Interviewer: The target is an acyl carrier protein from an unclassified Mesorhizobium: MSSIERPVSPSGDVDAGRAGPKPAEIKDWITSYIARLLDLKPSTIGRTQTFDEIGLDSMMTIVMTEELGLWLGREIDPTSAYDHPTIERFSTHISTVQSC

The starting binder is a nanobody, numbered sequentially along its chain: QVQLQESGGGLVQAGDSLRLSCAASGRPIEDYIIGWFRQAPGKEREFVAASGRGTHYADSVKGRFTISRNNAKNTVYLQMNSLKPEDTAVYYCVAAIVVPAPDGDTFLVKYYWGQGTQVTVSS

The two are predicted to dock like this:
């Protein structure tokens, strides 16, 4: 296991040769991130709740979007979270958009 | 702790431009996501733009507003072009940083807000 610490996750699960995460992987990442950010159990976070209903404010949403971009290795348009304001819609949108 | 002071607001006509400044002190702006929110009378505070690893804009201002930063002056700017009456609001600068919570298992987002600067766009 490489422990190279630059913006990569320390778990070492990410394969640099992957075509990109599937929607389910993105959903799980976002759910985990929000759970850690708001100190919630992941099971209490509804995938069809809006980010606002879950408890994210706009800056938290931007922070999450930038961290997601680091994990994916690409920039994410933060307005995507406003146009697709649930975990389900946002993750589906992200998985269908090619890296710029 | 970072402290923020906005300037550059005023009264302008529809179609005019204004440039807002957010001068930071106490900490380098490089450590933060810096952004702008606005609050119109009778409405909730809404996101306008942010500068972090990239730039981020609300749909209502995309193409008209540009956020930028000058790290040497520790200052963030919001260039507002093609202003409309619906852009009338108090504009607040905000800095956000994510830090580990004391328990080590969760995060905290710390926010630092300026006092606001009024922008009024008459038709």
């Amino acid at each position: 296991m490489s422990s190279i610490e630059r913006p990569v996750s320390p778990s070492g699960d990410v394969d640099a040769g992957r075509a990109g995460p599937k929607p389910a992987e993105i959903k799980d990442w976002i759910t985990s991130y929000i759970a850690r950010l708001l100190d919630l159990k992941p099971s209490t976070i509804g995938r069809t709740q809006t980010f606002d209903e879950i408890g994210l404010d706009s800056m938290m949403t931007i922070v999450m979007t930038e961290e997601l971009g680091l994990w994916l290795g690409r920039e994410i348009d933060p307005t995507s979270a406003y146009d697709h304001p649930t975990i389900e819609r946002f993750s589906t949108h992200i998985s269908t958009v090619q890296s710029c | 702790q970072v402290q923020l002071q906005e300037s550059g607001g005023g009264l302008v006509q529809a179609g005019d431009s204004l440039r807002l400044s957010c001068a930071a002190s106490g900490r380098p702006i490089e450590d933060y996501i810096i952004g702008w929110f606005r609050q119109a009378p009778g409405k909730e505070r809404e996101f306008v733009a942010a500068s972090g690893r990239g730039t981020h804009y609300a749909d209502s201002v995309k193409g008209r507003f540009t956020i930028s930063r000058n790290n040497a002056k520790n200052t963030v700017y919001l260039q507002m072009n093609s202003l409309k009456p619906e852009d009338t609001a108090v504009y607040y600068c905000v800095a956000a940083i994510v830090v580990p919570a004391p328990d080590g298992d969760t995060f905290l987002v710390k926010y630092y807000w300026g006092q606001g600067t009024q922008v009024t766009v008459s038709s």

Where do they meet?

Designer: Mostly on the target's helices. Binder residues Ile33, Phe37, Phe47, Val94, Ala96 and Val98 cover a hydrophobic patch formed by the target's Met59, Ile62 and Val63. CDR2 meets the target's Glu66, while CDR3 reaches its Tyr33, Arg36, Leu37, Asp39 and Asp57. Every structure and outcome here comes from prediction, with no binding measured. Each variant is compared with the template, the best design so far.

Interviewer: What is the expected effect of Thr106 to Ser, in CDR3?

Designer: Essentially none, so the template stays. Serine keeps touching the target's Asp39 but loses Arg36, suggesting that threonine's extra methyl contributes little.

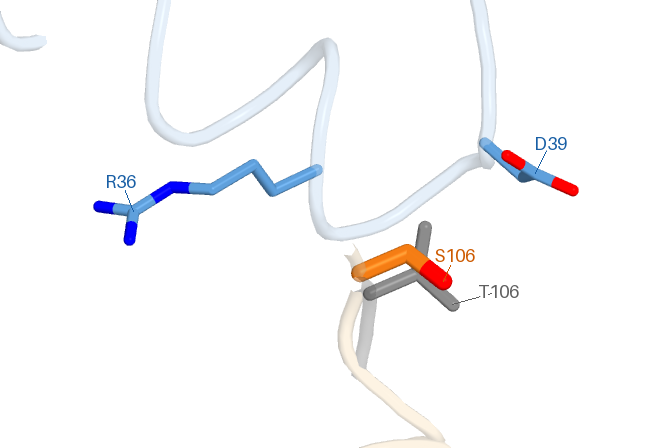
Thr106 to Ser beside the target's Arg36 and Asp39, with the old side chain gray, the new one orange and target residues blue. These views use one predicted model apiece and draw its polar contacts as dashes; the text counts only contacts that most of the models share.

Interviewer: How does a variant with Gly54 to His, Tyr57 to Gln and Phe107 to Met compare?

Designer: It is predicted to bind much like the template, which stays. The pose shifts, and His54 in CDR2 gains a backbone hydrogen bond to the target's Glu66 and contact with Glu75. Gln57 remains peripheral. Met107 preserves phenylalanine's packing on the target's Tyr33, Arg36 and Leu37, so a ring seems unnecessary there.

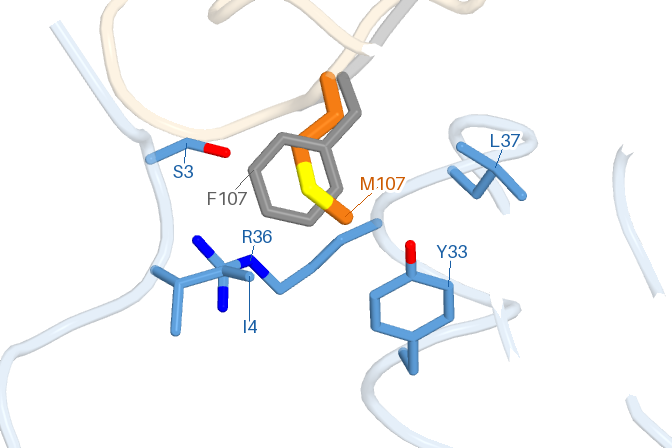
Phe107 to Met, with the target's Tyr33, Arg36 and Leu37.

Interviewer: Would Asp105 to Trp, Phe107 to Trp and Tyr111 to Lys be preferred?

Designer: No, neither design is predicted to bind better, and the template stands. Trp105 adds a backbone hydrogen bond to the target's Arg36, and Trp107 trades the target's Leu37 for Pro7. Lys111, in CDR3, gives up tyrosine's packing and hydrogen bonds for a salt bridge to the target's Asp57. Gains and losses may cancel.

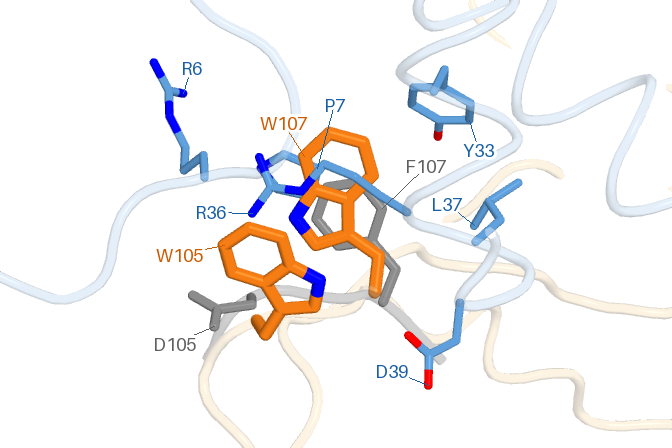
Phe107 to Trp and Asp105 to Trp, near the target's Pro7, Tyr33, Arg36 and Leu37.

Interviewer: Could Gly52 to Leu, Gly54 to Arg and Val98 to Leu weaken the interaction?

Designer: Yes, the prediction is weaker, with no reliable pose, so we drop them. In the template, both CDR2 glycines graze the target's Glu66, and Val98 rests on its Val63. Larger side chains may crowd these spots, but no single edit can be blamed.

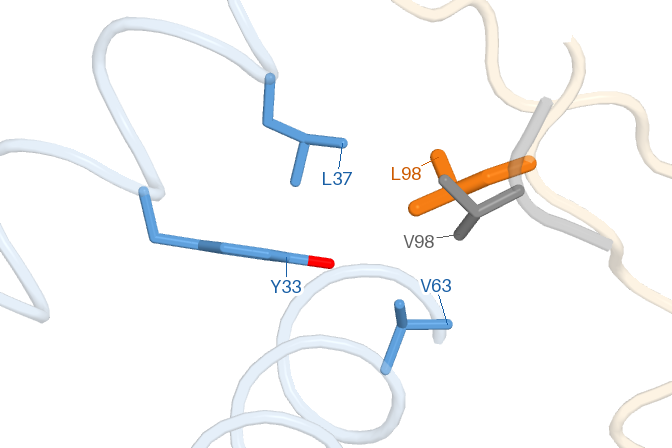
Val98 to Leu overlaid on the earlier pose, near the target's Tyr33, Leu37 and Val63.

Interviewer: True or false: Tyr57 to Gln, Ala96 to Glu and Thr106 to Asp make a weaker binder.

Designer: True, as predicted, and they are discarded. No dependable pose emerges. Glu96 would put a charge against the target's Met59, and Asp106 would face its like-charged Asp39. Either is a plausible cause.

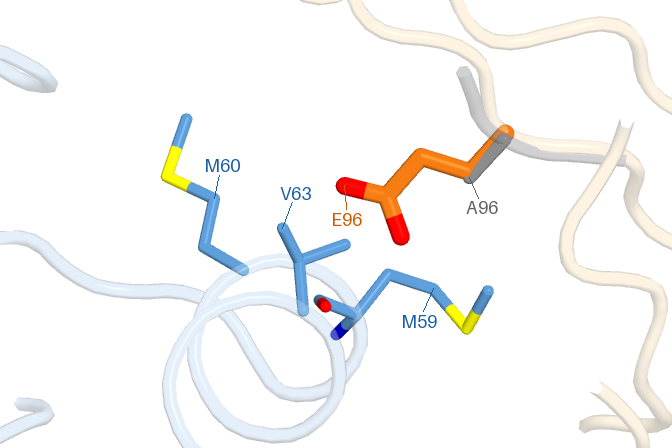
Ala96 to Glu overlaid on the earlier pose, beside the target's Met59, Met60 and Val63.

Interviewer: What should we expect from Ile33 to Val, His56 to Ser and Val98 to Ile?

Designer: Stronger predicted binding, making this the new template. Ile98 extends from the target's Val63 to its Tyr33 and Leu37. Val33, in CDR1, keeps the hydrophobic patch but releases the target's Glu66, while Ser56 loses histidine's hydrogen bond to that glutamate. The binder's Asp59 also no longer sits near the target's like-charged Asp83. Broader packing and less repulsion may help, though the edits share the credit.

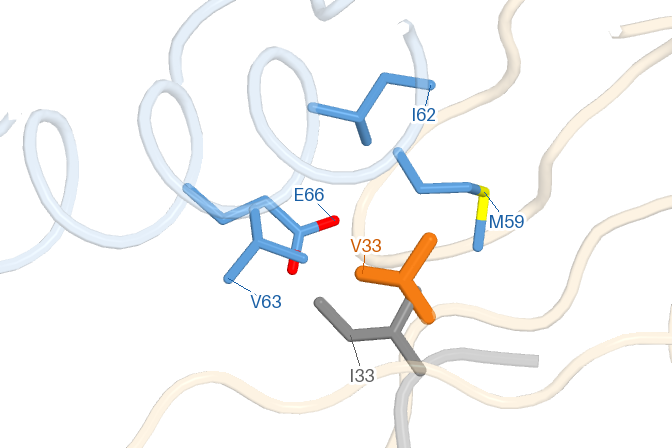
Ile33 to Val, against the target's Met59, Ile62, Val63 and Glu66.

Interviewer: How does the binder fare with Ile34 to Asn, Ala50 to Val and Arg53 to Thr?

Designer: Far worse than the template in the prediction, so we keep none. The pose becomes uncertain. Arg53 normally lies along the target's Glu66 and Leu70, a reach threonine lacks. Ile34 and Ala50 only skim the target, so changing them might instead disturb the nanobody's own packing.

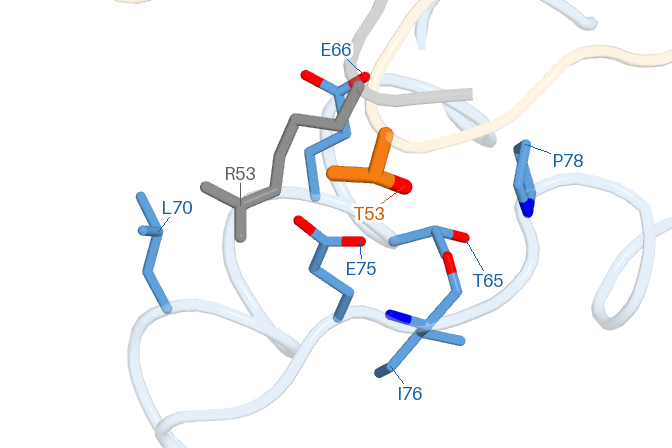
Arg53 to Thr overlaid on the earlier pose, near the target's Glu66, Leu70 and Glu75.

Interviewer: Would Thr55 to Gln, Thr106 to Ser and Tyr111 to Phe be preferred?

Designer: No, the template is predicted to bind far better and stays. The variant has no convincing pose. Phenylalanine lacks the hydroxyl for hydrogen bonding to the target's Asp57, making it the leading suspect, since Thr55 is peripheral and Ser106 is tolerated in the starting design.

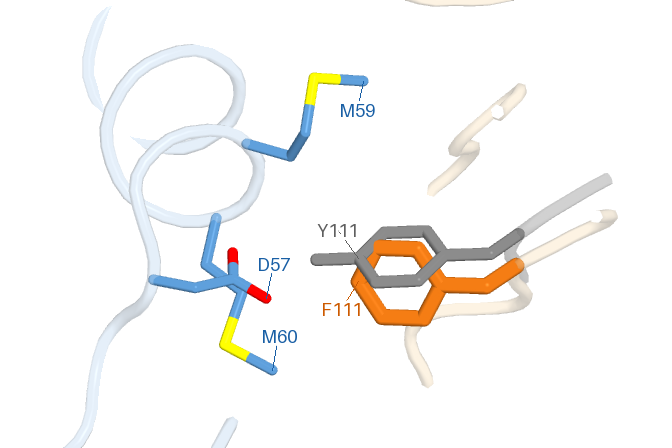
Tyr111 to Phe, with the target's Asp57, Met59 and Met60.

Interviewer: Could Arg53 to Tyr weaken binding?

Designer: Yes, it likely does, so arginine stays. This edit alone leaves the modelled pose unreliable. Arginine's flexible chain and positive charge probably suit the target's Leu70 and Glu66 better than a rigid, neutral ring.

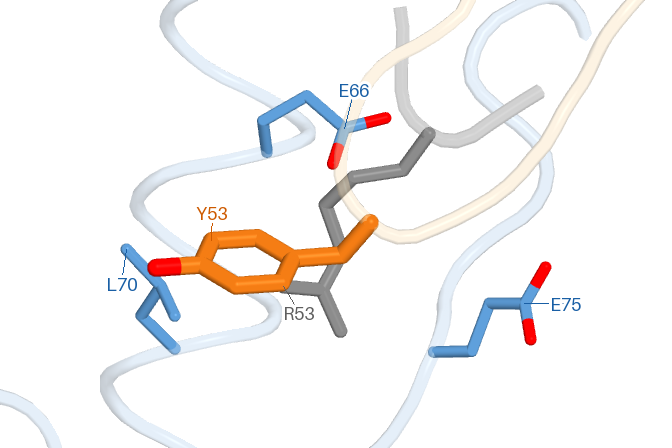
Arg53 to Tyr, with the target's Glu66, Leu70 and Glu75.

Interviewer: True or false: Ala58 to Met, Val94 to Ile and Gly104 to Gln weaken binding.

Designer: True in the model, so the template holds. Ile94 hardly reaches the target's Met59, where valine packs, and Gln104 loses glycine's backbone hydrogen bond to the target's Arg36. Position 58 makes no lasting contact either way. The binder's Val33, Ala96 and Ile98 also lose some packing, suggesting a looser fit overall.

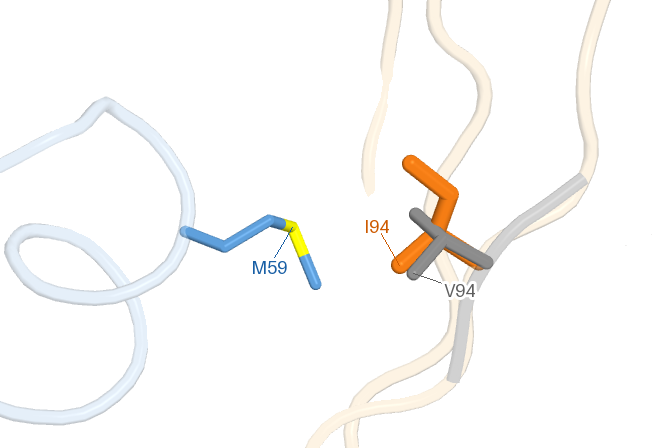
Val94 to Ile, beside the target's Met59.

Interviewer: What is expected of Ala58 to Val, Phe107 to Trp and Tyr111 to Leu?

Designer: Much weaker predicted binding, without a trustworthy pose, so we move on without them. Leu111 cannot replace tyrosine's hydrogen bond to the target's Asp57. Trp107 appears in an earlier neutral variant and Ala58 lies off the interface, which points toward position 111 without proving it.

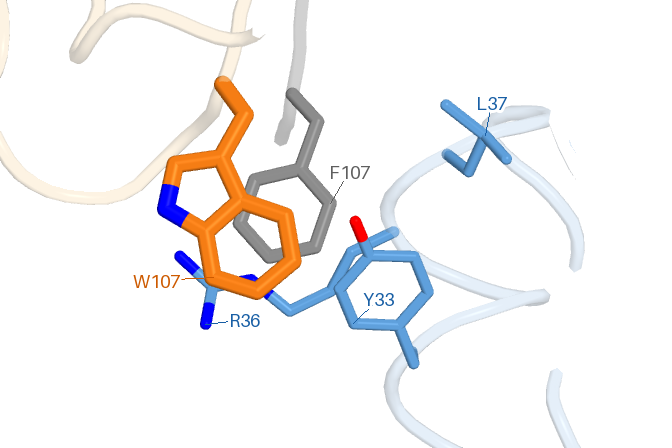
Phe107 to Trp overlaid on the earlier pose, near the target's Tyr33, Arg36 and Leu37.

Interviewer: How do Tyr57 to Glu, Val94 to Ile and Phe107 to Asp compare with the template?

Designer: The variant is predicted to bind far more weakly and is dropped. Its placement is unresolved. Asp107 would bring a charge to where phenylalanine covers the target's Tyr33 and Leu37, probably a costly swap. Ile94 may also disturb packing on the target's Met59, while Tyr57 has no regular contact to lose.

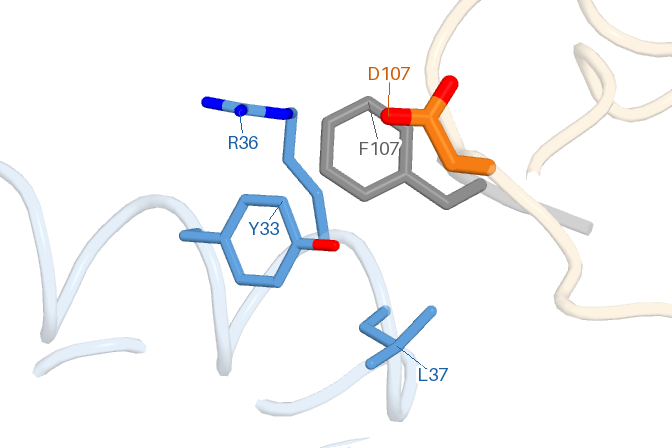
Phe107 to Asp, with the target's Tyr33, Arg36 and Leu37.

Interviewer: Would Thr106 to Tyr be preferred?

Designer: No, the prediction favors the template. Tyrosine touches the target's Arg36 as well as Asp39, but the pose shifts and the binder's Val33 loses the target's Ile62. Bulk at the edge may compromise the central fit.

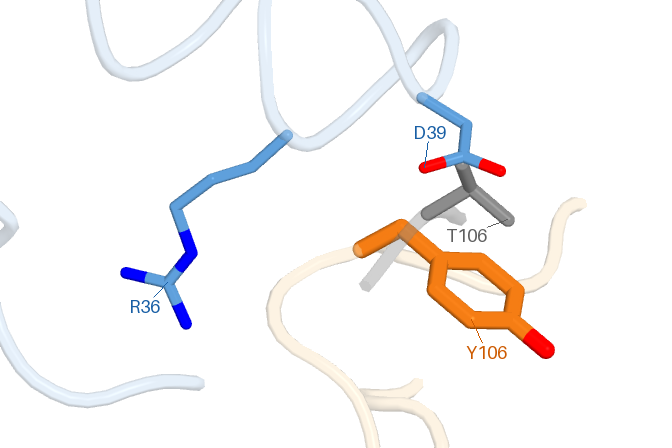
Thr106 to Tyr near the target's Arg36 and Asp39, with the old binder overlaid on the new pose.

Interviewer: Could Gly35 to Asp, Tyr57 to Arg and Tyr111 to Phe weaken the interaction?

Designer: Yes, greatly, according to the prediction, so none is kept. No credible pose remains. Asp35, in CDR1, would put a charge near the target's Met59, and Phe111 again removes the hydrogen bond to its Asp57. Their effects cannot be separated from each other or from Arg57's.

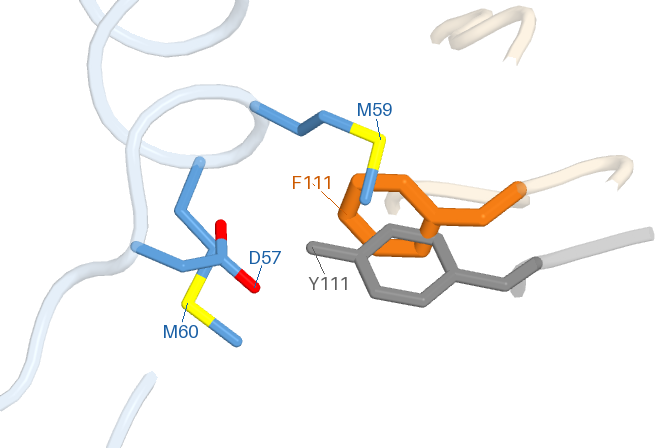
Tyr111 to Phe, beside the target's Asp57, Met59 and Met60.

Interviewer: True or false: Phe107 to Leu makes a weaker binder.

Designer: False, it is predicted to be far stronger and becomes the template. Leucine keeps the same packing on the target's Tyr33, Arg36 and Leu37, and the same backbone hydrogen bond to Arg36. The binder's Val109 even loses the target's Leu37. The contacts don't explain the gain, though leucine's shape may fit better.

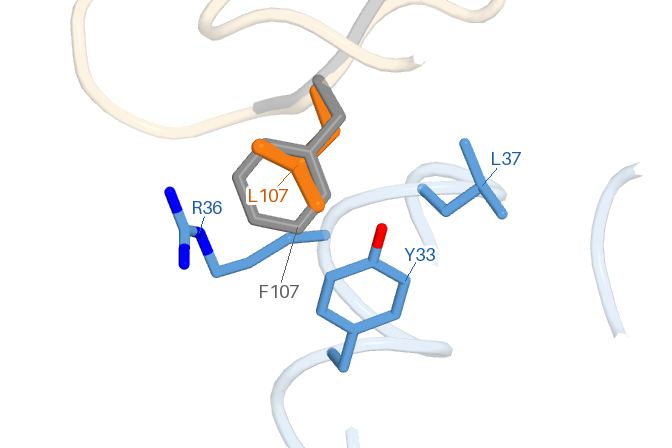
Phe107 to Leu, against the target's Tyr33, Arg36 and Leu37.

Interviewer: What is the expected effect of Ser56 to Tyr, Gly104 to Thr and Thr106 to Lys?

Designer: Binding is expected to improve, and all three enter the template. Where serine only brushes the surface, Tyr56 packs on the target's Ile62, Glu66 and Pro78 and hydrogen bonds to Glu66. Lys106 forms a salt bridge with the target's Asp39, while Thr104 makes no consistent contact. The binder's Gly54 and Asp59 also gain hydrogen bonds, to the target's Glu66 and Tyr82 respectively. Tyr56 and Lys106 both plausibly contribute.

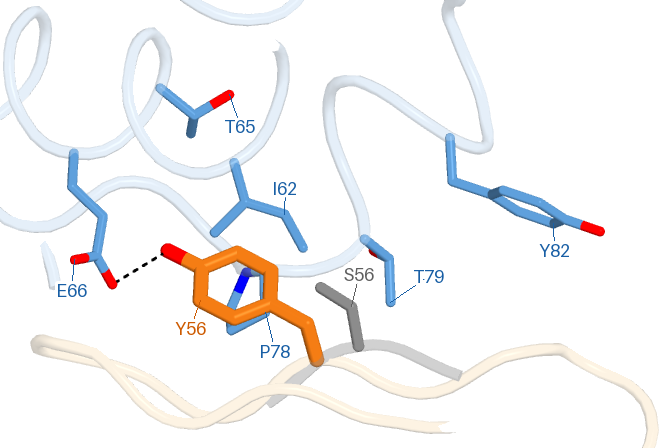
Ser56 to Tyr, among the target's Ile62, Glu66, Pro78 and Tyr82.

Interviewer: How does Thr55 to Val compare?

Designer: Predicted binding is about the same, so threonine stays. Both similarly sized side chains only graze the target's Pro78, so the hydroxyl seems to matter little.

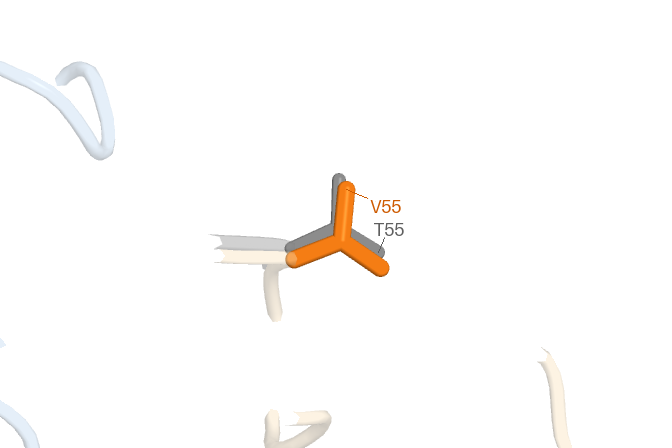
Thr55 to Val, with no target residue close enough to draw.

Interviewer: Which design comes out best overall?

Designer: The one carrying Val33, Tyr56, Ile98, Thr104, Lys106 and Leu107. It has a confidently modelled interface and is predicted to bind far better than the start: QVQLQESGGGLVQAGDSLRLSCAASGRPIEDYVIGWFRQAPGKEREFVAASGRGTYYADSVKGRFTISRNNAKNTVYLQMNSLKPEDTAVYYCVAAIIVPAPDTDKLLVKYYWGQGTQVTVSS

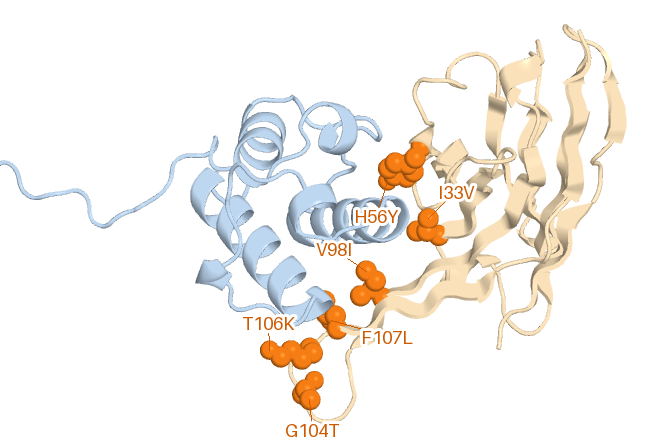
The final complex, with the target pale blue, the binder pale orange and side chains that differ from the start as orange spheres.

Interviewer: What does this target want from a binder?

Designer: The predictions favor compact hydrophobic side chains at binder positions 33, 94, 96 and 98, over the target's Met59, Ile62 and Val63, supported by the framework phenylalanines. Against the target's Tyr33, Arg36 and Leu37, they favor leucine at binder position 107, the clearest single gain.

Around that core, they favor partners for the target's acids: Arg53 and Tyr56 for Glu66, Lys106 for Asp39, and Tyr111 for Asp57, where lysine also appears workable.

They disfavor tyrosine at binder positions 53 and 106. With less certainty, because those edits come in groups, they also disfavor acidic side chains facing the hydrophobic patches or Asp39, isoleucine at 94, and a purely hydrophobic residue at 111.